# Minibinder design against a Cecidomyiini pheromone-binding protein-related protein

The target is pheromone-binding protein-related protein 6-like isoform X1, from Cecidomyiini.

Target sequence: MTNKSKHFIMCFLFAATAMAVEVRRDEKWPPKMLLQWFLPAAKECKERTGVSEEAIKEFDSGEIHDDAALKCYMYCVFEVLELINDQGQLFIMKLADHIESNYDEEVQNIAFQMGRKCLRPEGENNCEKAFWYHKCWKTRDPVVRNLLYVS

Starting binder: DRERLKELFDEHRKATSNAERIAVLRKIFEQVRGNKVVSKVIKAWLEDDDDDEDDEADRKVLLEQVKAALEKAGA

Predicted complex (target, then binder):
Amino acid sequence: MTNKSKHFIMCFLFAATAMAVEVRRDEKWPPKMLLQWFLPAAKECKERTGVSEEAIKEFDSGEIHDDAALKCYMYCVFEVLELINDQGQLFIMKLADHIESNYDEEVQNIAFQMGRKCLRPEGENNCEKAFWYHKCWKTRDPVVRNLLYVS
Amino acid sequence: DRERLKELFDEHRKATSNAERIAVLRKIFEQVRGNKVVSKVIKAWLEDDDDDEDDEADRKVLLEQVKAALEKAGA
């Protein structure tokens, strides 16, 4: 039987880690519905790829590192959500349909403007192509950094 | 359908006045008005206050994605 102080410390550490992974937002980003959609995939893909929470947090903060596990994590999430084909190309209209159906006009406008020039991924494999998309989105919207989303 | 959209994209890119640009936008929206998502995606692509990086290869990919989505909506 663990004493209450050990239980409290473990719960606190877990909550801080969960916040570091899930909370890179302002009041409007990421939308609650988007998080509910991606979180099951994110959980599975963290296990499959071994990506560190630090790598996810660093990318979300704007530090773009060449981390192989992160790239494959990004591809895994797209794949689990059925948003990417086996050639590493996103189904852009499927993602757009989800955004239009589930979020308000302000979020829609941000997402569509951020993604409009990110159509032709480059990379030696699908992990690299998934990473290309995330980099492209990060660079397309430098003014609204608090609206960055890492899947 | 795709060929007509391609022609309209070219007309919008070549337009030299706001009146011309608006007229072409209306034609584009008529062509796709039966699909709300497609209309919004195309509108975002065609907005004039972009930094002018209108890549022809990107336009081809966009049209292929739009065509596939319209075919699904028609099925």

Every structure and effect on binding here is a computed prediction, not a measurement.

## The binder's third helix and its neighbours

Problem 1. The binder's Lys36 forms a salt bridge with target Glu100, and its Trp45 lies against target Arg116 and Leu119. If p.Lys36His and p.Trp45Ala were the only differences from the starting design, would predicted binding remain the same?

Solution. No, it would decrease. His36 still touches Glu100, but Ala45 has no steady contact. Binder Asp54 gains a salt bridge to target Arg120, which apparently cannot offset the lost ring and the lost bridges from binder Lys36 and Lys40. Only improvements carry forward, so the starting design remains the best design so far.

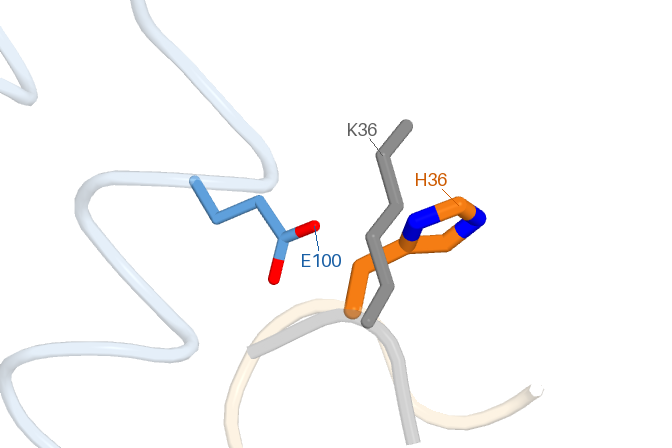
p.Lys36His beside target Glu100, with the old side chain gray, the new one orange and target residues blue. Only one of the repeated predictions is pictured each time, with dashes for its possible hydrogen bonds; some don't hold up in repeat predictions, and the text doesn't count them.

Problem 2. Binder Glu47 hydrogen-bonds to target Gln113, while binder Val66 grazes target Met93. Would one anticipate weaker predicted binding with p.Glu47Gln and p.Val66Phe?

Solution. Yes, weaker binding is predicted, and the binder cannot be placed reliably. Glutamine can still form hydrogen bonds, so the added ring may be the trouble, but neither mutation is tested alone.

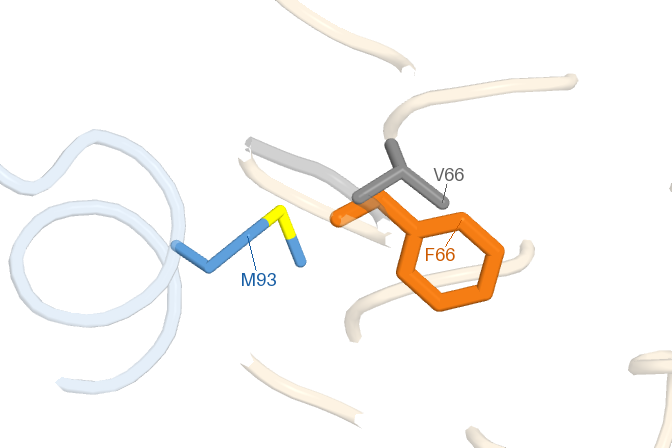
p.Val66Phe beside target Met93.

Problem 3. Binder Val37 nestles against target Ala96, Asp97 and Glu100. Binder Asp58 touches target Leu119 and forms a salt bridge with Arg120. Are p.Val37Trp and p.Asp58Tyr bad news for predicted binding?

Solution. Yes, predicted binding suffers badly, and no trustworthy arrangement emerges. Tryptophan may crowd a small site, while tyrosine gives up a compact polar partner for the arginine.

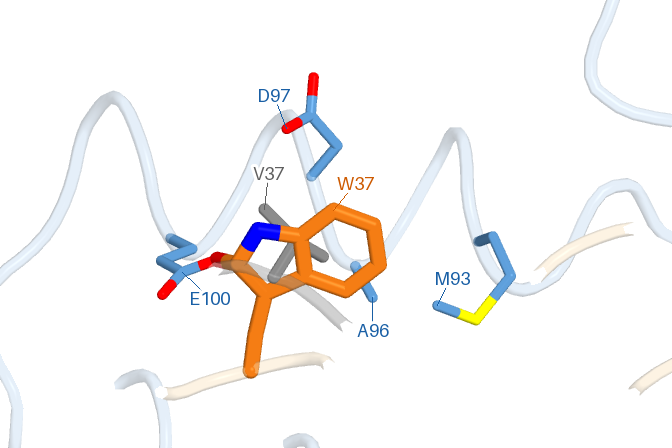
p.Val37Trp among target Met93, Ala96, Asp97 and Glu100.

## The binder's loop and flanking helices

Problem 4. Binder Asp50 forms a salt bridge with target Lys117, which binder Glu53 only brushes. Hypothetically, would p.Asp50Ile and p.Glu53Ile make modelled binding worse or better?

Solution. Far worse, by prediction, with the binder's position uncertain. Replacing two acids with hydrocarbon probably suits this positively charged patch poorly.

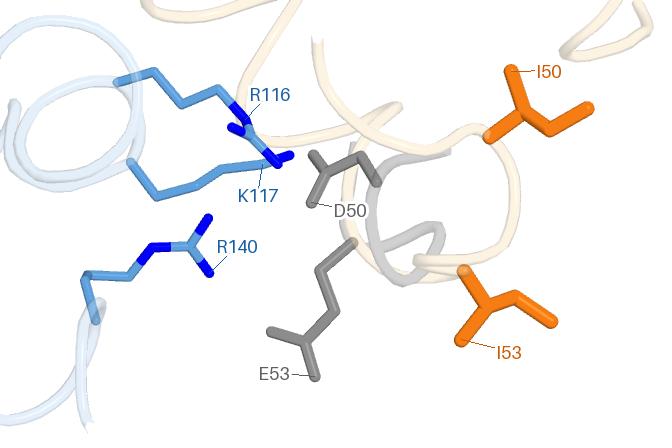
p.Asp50Ile and p.Glu53Ile laid onto the earlier design's pose, near target Arg116, Lys117 and Arg140.

Problem 5. Binder Val37 rests on target Ala96, Asp97 and Glu100, and binder Ala57 on target Arg120. With p.Val37Tyr and p.Ala57Gln, would predicted binding remain the same?

Solution. No, it would fall sharply, leaving no dependable model of the complex. A second aromatic at 37 strengthens the suspicion of crowding, though Gln57 may contribute.

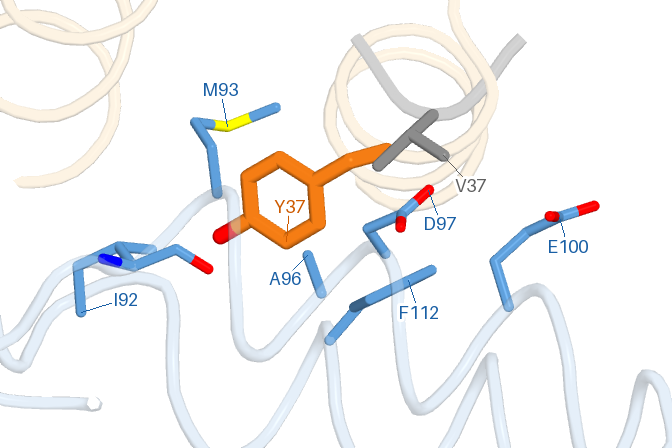
p.Val37Tyr laid onto the earlier design's pose, near target Met93, Ala96, Asp97 and Glu100.

Problem 6. Binder Asp54 has no steady contact. Binder Gln65 touches target Ile92 and hydrogen-bonds to the backbone of Leu90 and Ile92. Would one anticipate weaker computed binding with p.Asp54Lys and p.Gln65Phe?

Solution. Yes, much weaker binding is predicted, and the docking is unresolved. Phenylalanine cannot make those hydrogen bonds, and lysine may repel target Arg120; the effects cannot be separated.

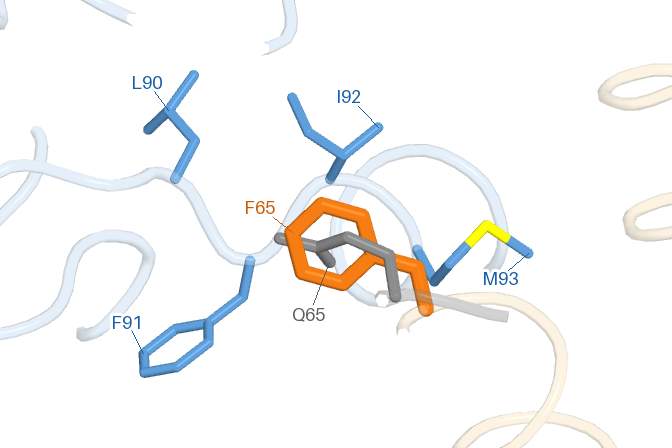
p.Gln65Phe beside target Leu90, Phe91, Ile92 and Met93.

Problem 7. Binder Glu53 and Val66 lightly touch target Lys117 and Met93, respectively. Do p.Glu53Arg and p.Val66His spell trouble?

Solution. Yes, predicted binding drops steeply, with no convincing placement. Such faint contacts explain little, but losing negative charge near Lys117 or adding a ring near Met93 could matter.

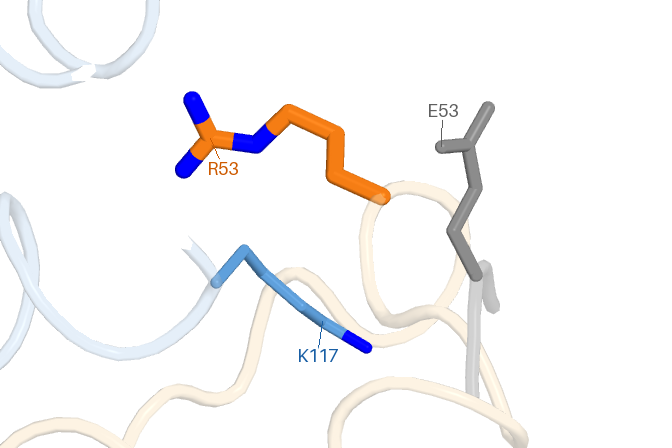
p.Glu53Arg laid onto the earlier design's pose, near target Lys117.

Problem 8. Binder Asp55 skims target Lys117, and binder Val61 sits against target Leu119 and Arg120. Would p.Asp55Leu and p.Val61Asn make computed binding worse or better?

Solution. Much worse, the prediction says, and the geometry is doubtful. Both may be mismatches: a greasy side chain near lysine and a polar one against leucine.

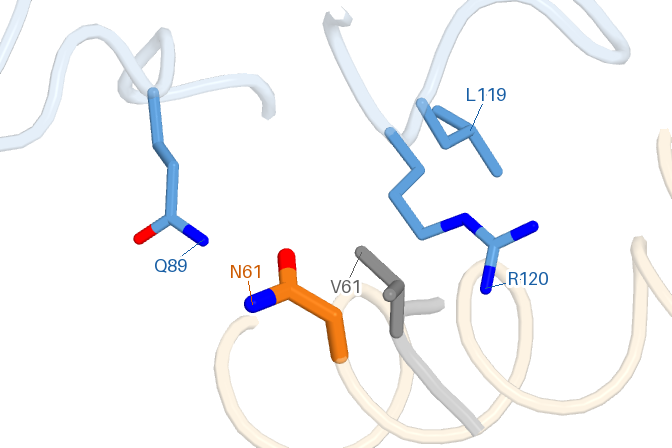
p.Val61Asn near target Gln89, Leu119 and Arg120.

## The surface around target Met93 and Glu100

Problem 9. Binder Val37 contacts target Ala96, Asp97 and Glu100, while binder Leu62 scarcely reaches target Leu119. Would p.Val37Phe and p.Leu62Val leave predicted binding unchanged?

Solution. No, it would decrease, and the binder finds no reliable position. Every aromatic at 37 has now accompanied a loss, though shortening Leu62 could also disturb the binder's own packing.

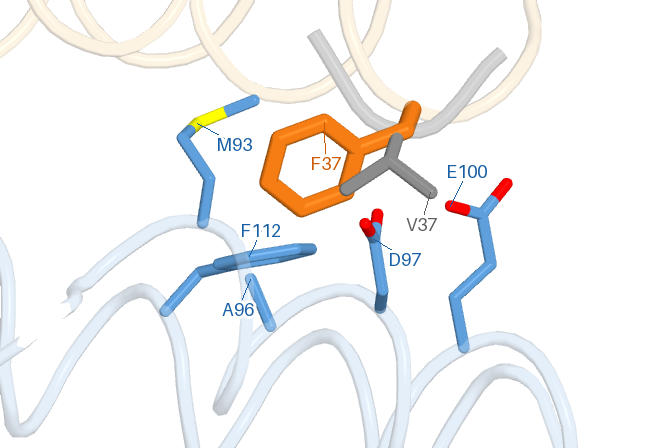
p.Val37Phe among target Met93, Ala96, Asp97, Glu100 and Phe112.

Problem 10. Binder Asp55 brushes target Lys117, and binder Gln65 hydrogen-bonds to the backbone of target Leu90 and Ile92. Should we anticipate weaker modelled binding with p.Asp55Gly and p.Gln65Val?

Solution. Yes, a decline is predicted. Val65 touches Ile92 and Met93 without hydrogen bonds, and Gly55 stays marginal. The Asp54 bridge appears, but binder Lys40 loses its bridge and binder Val61 leaves target Leu119. Valine may be too small to repay the lost bonds, and glycine may loosen the helix.

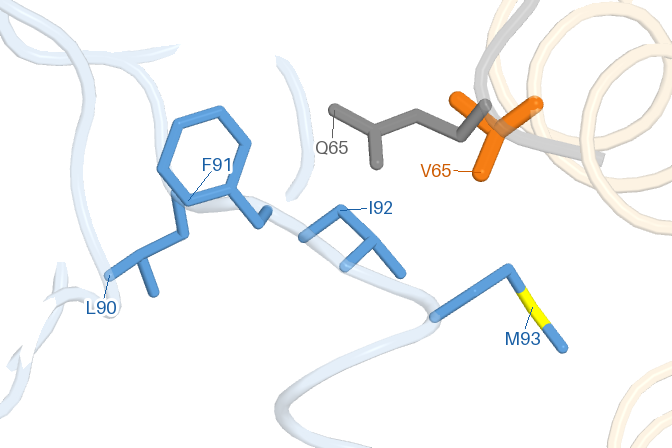
p.Gln65Val beside target Leu90, Phe91, Ile92 and Met93.

Problem 11. Binder Lys36 pairs with target Glu100, and binder Gln65 bonds to the backbone of target Leu90 and Ile92. Are p.Lys36Arg and p.Gln65Tyr bad news?

Solution. No, the predicted news is neutral, and neither is kept. Arg36 preserves the salt bridge. Tyr65 spreads across target Ile92, Met93 and Leu119, perhaps replacing hydrogen bonds with broader packing. Since a ring can fit here, Lys54 becomes the likelier culprit in step 6.

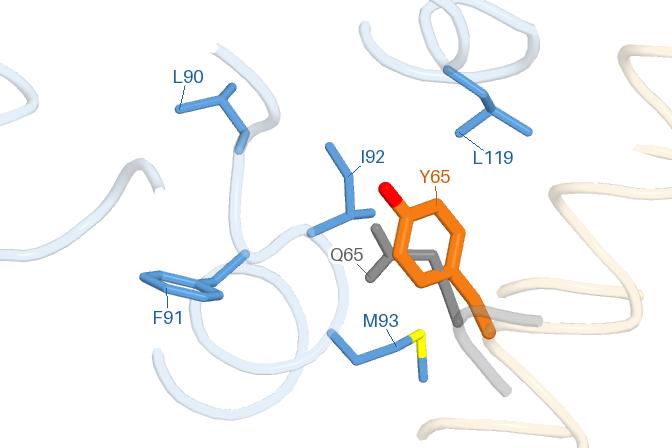
p.Gln65Tyr near target Leu90, Ile92, Met93 and Leu119.

Problem 12. Binder Val37 meets target Ala96, Asp97 and Glu100, and binder Asp55 grazes target Lys117. Hypothetically, would p.Val37Leu and p.Asp55Asn make predicted binding worse or better?

Solution. Neither, as modelled, so both are set aside. Leu37 also reaches target Met93, Asn55 hydrogen-bonds to Lys117, and the Asp54 bridge forms. These gains may be cancelled at Glu100, where binder Lys36 packs less closely and Lys40 loses its bridge.

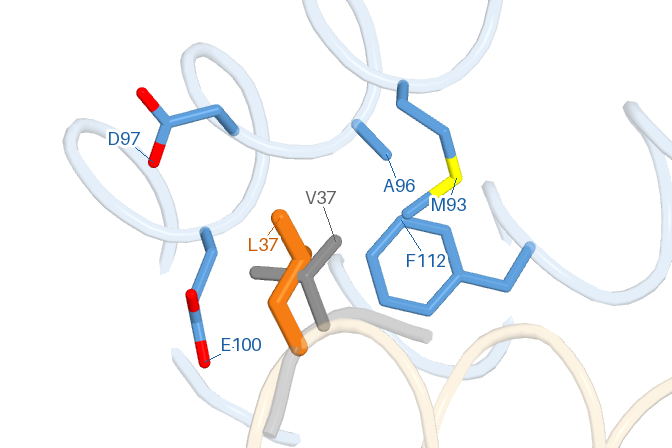
p.Val37Leu among target Met93, Ala96, Asp97, Glu100 and Phe112.

## The surface from target Glu100 to Arg120

Problem 13. Binder Asp55 lies just within reach of target Lys117, while binder Asp58 touches target Leu119 and pairs with Arg120. With p.Asp55Val and p.Asp58Phe, would predicted binding hold steady?

Solution. No, it would plunge, with no credible docking. As in step 4, two acids become hydrophobic, probably depriving the basic patch of polar partners.

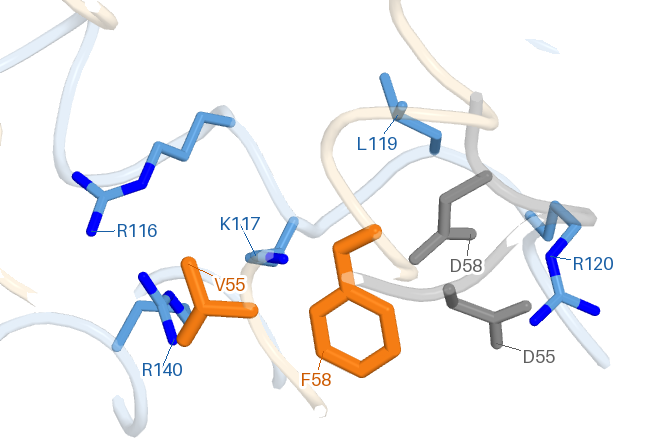
p.Asp55Val and p.Asp58Phe laid onto the earlier design's pose, near target Arg116, Lys117, Leu119 and Arg120.

Problem 14. Binder Lys40 forms a salt bridge with target Glu100, hydrogen-bonds to Gln108 and leans on Phe112, which binder Ala44 also touches. Would one anticipate weaker predicted binding with p.Lys40Ser and p.Ala44Tyr?

Solution. Yes, weaker binding is predicted. Ser40 only hydrogen-bonds to Glu100. Tyr44 touches Phe112 and bonds to target Asn109, and the Asp54 bridge appears, but these seemingly cannot replace lysine's reach and charge.

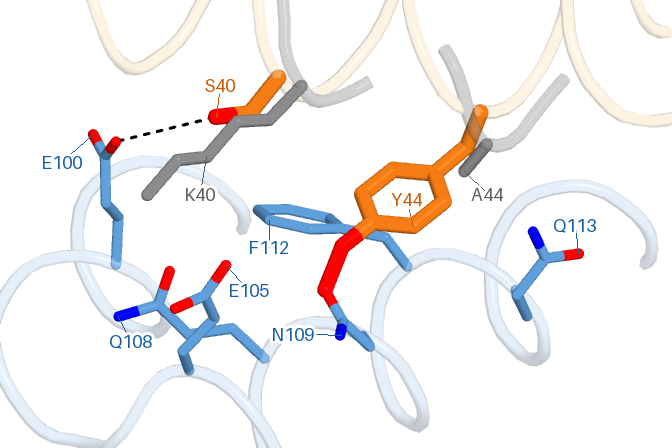
p.Lys40Ser and p.Ala44Tyr near target Glu100, Gln108, Asn109 and Phe112.

Problem 15. Binder Val37 sits on target Ala96, Asp97 and Glu100; binder Asp58 touches target Leu119 and pairs with Arg120. Are p.Val37Ile and p.Asp58Ala bad news?

Solution. Yes, predicted binding suffers greatly, and the placement is uncertain. Because similarly sized leucine is tolerated at 37, suspicion falls on losing the polar group at 58, though isoleucine's different branching may matter.

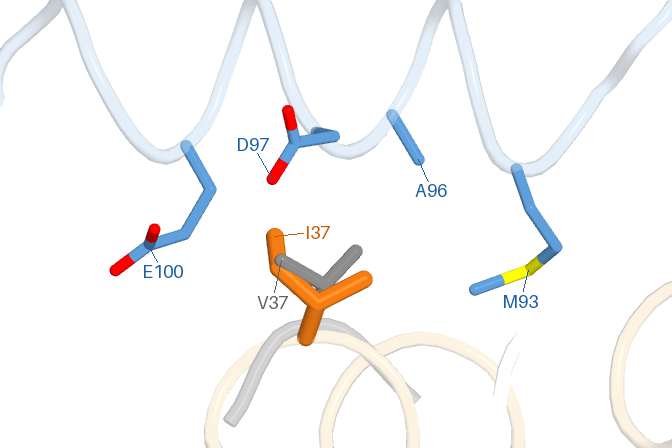
p.Val37Ile among target Met93, Ala96, Asp97 and Glu100.

Problem 16. Binder Asp48 has no steady contact, and binder Ala69 touches target Met93. Would p.Asp48Ser and p.Ala69Glu make modelled binding worse or better?

Solution. Better, by prediction, and both enter the best design so far. Ser48 hydrogen-bonds to target Arg116, and Glu69 keeps the Met93 contact. Binder Asp58 now touches target Lys117, and Asp54 pairs with Arg120. That bridge also appears in variants predicted to bind less well, so serine's new bond is a likelier explanation, although Glu69 may share the credit.

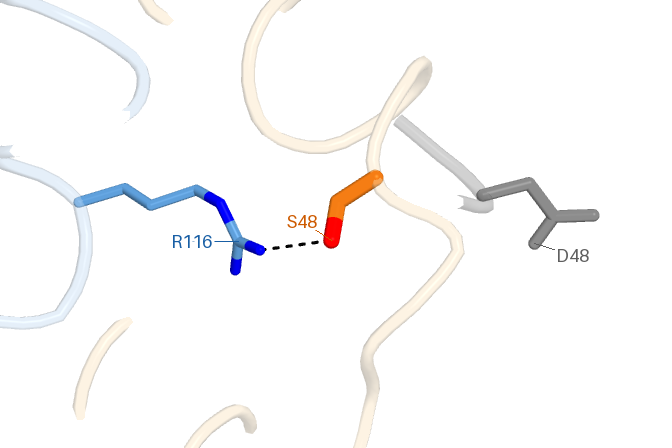
p.Asp48Ser beside target Arg116.

Problem 17. Binder Lys36 pairs with target Glu100, and binder Asp52 brushes target Lys117. If p.Lys36His and p.Asp52Asn were added to the new best design so far, would predicted binding remain the same?

Solution. No, it would fall sharply. His36 hardly reaches Glu100, and Asn52 has no steady contact. Binder Asp58 leaves Lys117, and binder Val38 replaces Val66 against target Met93. Histidine, short and mostly uncharged, again seems a poor substitute for lysine, though the lost acid may also count.

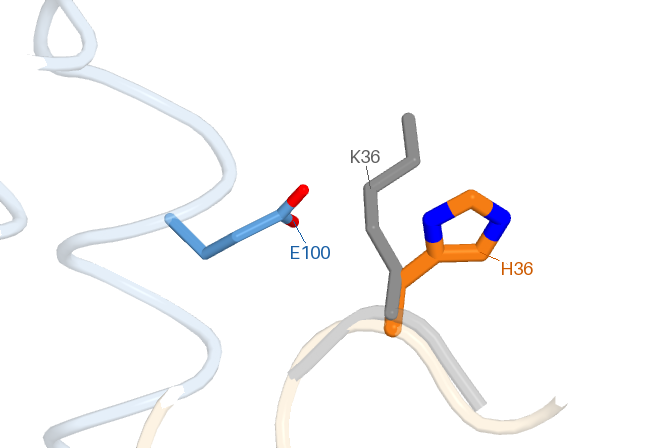
p.Lys36His beside target Glu100.

Problem 18. Binder Ala57 touches target Arg120; binder Asp58 pairs with it and contacts Lys117 and Leu119. Would one anticipate weaker computed binding with p.Ala57Leu and p.Asp58Asn?

Solution. No, better binding is predicted, and both join the best design so far. Leu57 lies against Arg120, and binder Ser48 settles against target Arg116. Asn58 still touches Leu119 and hydrogen-bonds to Arg120 and the backbone of Arg116. An amide both donates and accepts hydrogen bonds, so 58 may need compact polarity more than charge. Leucine's larger surface may help too.

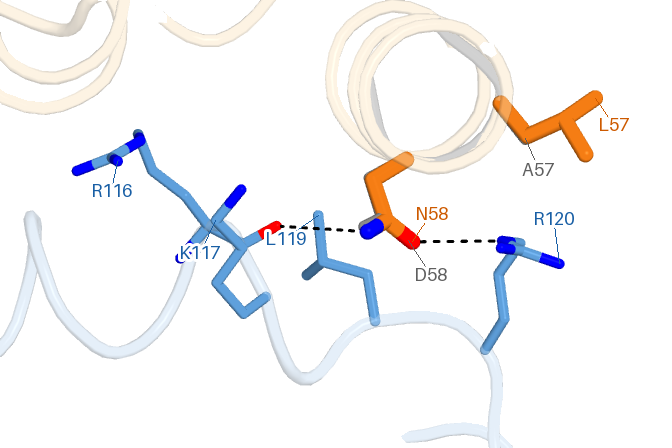
p.Ala57Leu and p.Asp58Asn near target Arg116, Lys117, Leu119 and Arg120.

## The binder's second helix

Problem 19. Neither Asn18 nor Lys27 of the binder steadily touches the target. Are p.Asn18His and p.Lys27Gln bad news?

Solution. No, predicted binding is about the same, and neither is kept. The new residues also stay clear of the target, which probably explains the result.

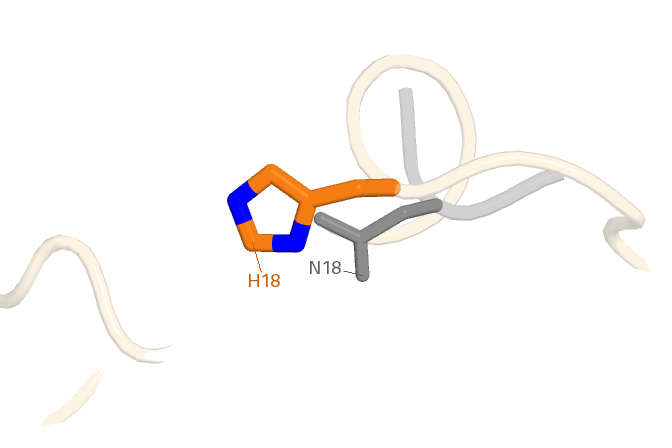
p.Asn18His, with no target residue close enough to draw.

## What the target wants

The best design overall comes from step 18 and carries p.Asp48Ser, p.Ala57Leu, p.Asp58Asn and p.Ala69Glu. Its interface is confidently modelled, and its predicted binding is far better than the starting design's.

Final binder: DRERLKELFDEHRKATSNAERIAVLRKIFEQVRGNKVVSKVIKAWLESDDDDEDDELNRKVLLEQVKAELEKAGA

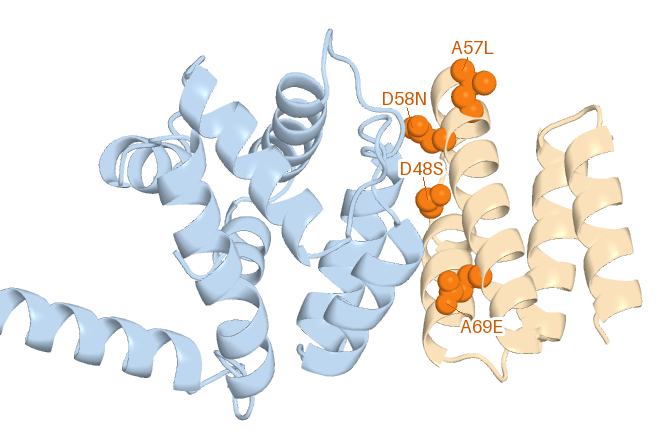
The final complex, with the target pale blue, the binder pale orange and the changed side chains as orange spheres.

Because mutations come in pairs, each preference is an inference. On the target's acidic side, the predictions favor long, positive binder residues: lysine or arginine at 36 for Glu100, and lysine at 40, which now reaches Glu105, Gln108 and Phe112.

Across the middle, they favor valine or leucine at binder position 37, and retaining Val41, Ala44 and Trp45 against target Met93, Phe112 and Arg116. Binder Gln65 bonds to the target's backbone, with tyrosine a tolerated alternative, while binder Val66 and Glu69 cover Met93.

At the target's basic Arg116, Lys117 and Arg120, the predictions favor binder acids at 50, 54 and 55, small polar residues such as Ser48 and Asn58, and Leu57 and Val61 along Arg120. They disfavor histidine at 36, rings at 37 or 66, alanine or aromatics at 58, and hydrophobic or positive replacements for the binder's acids facing this patch.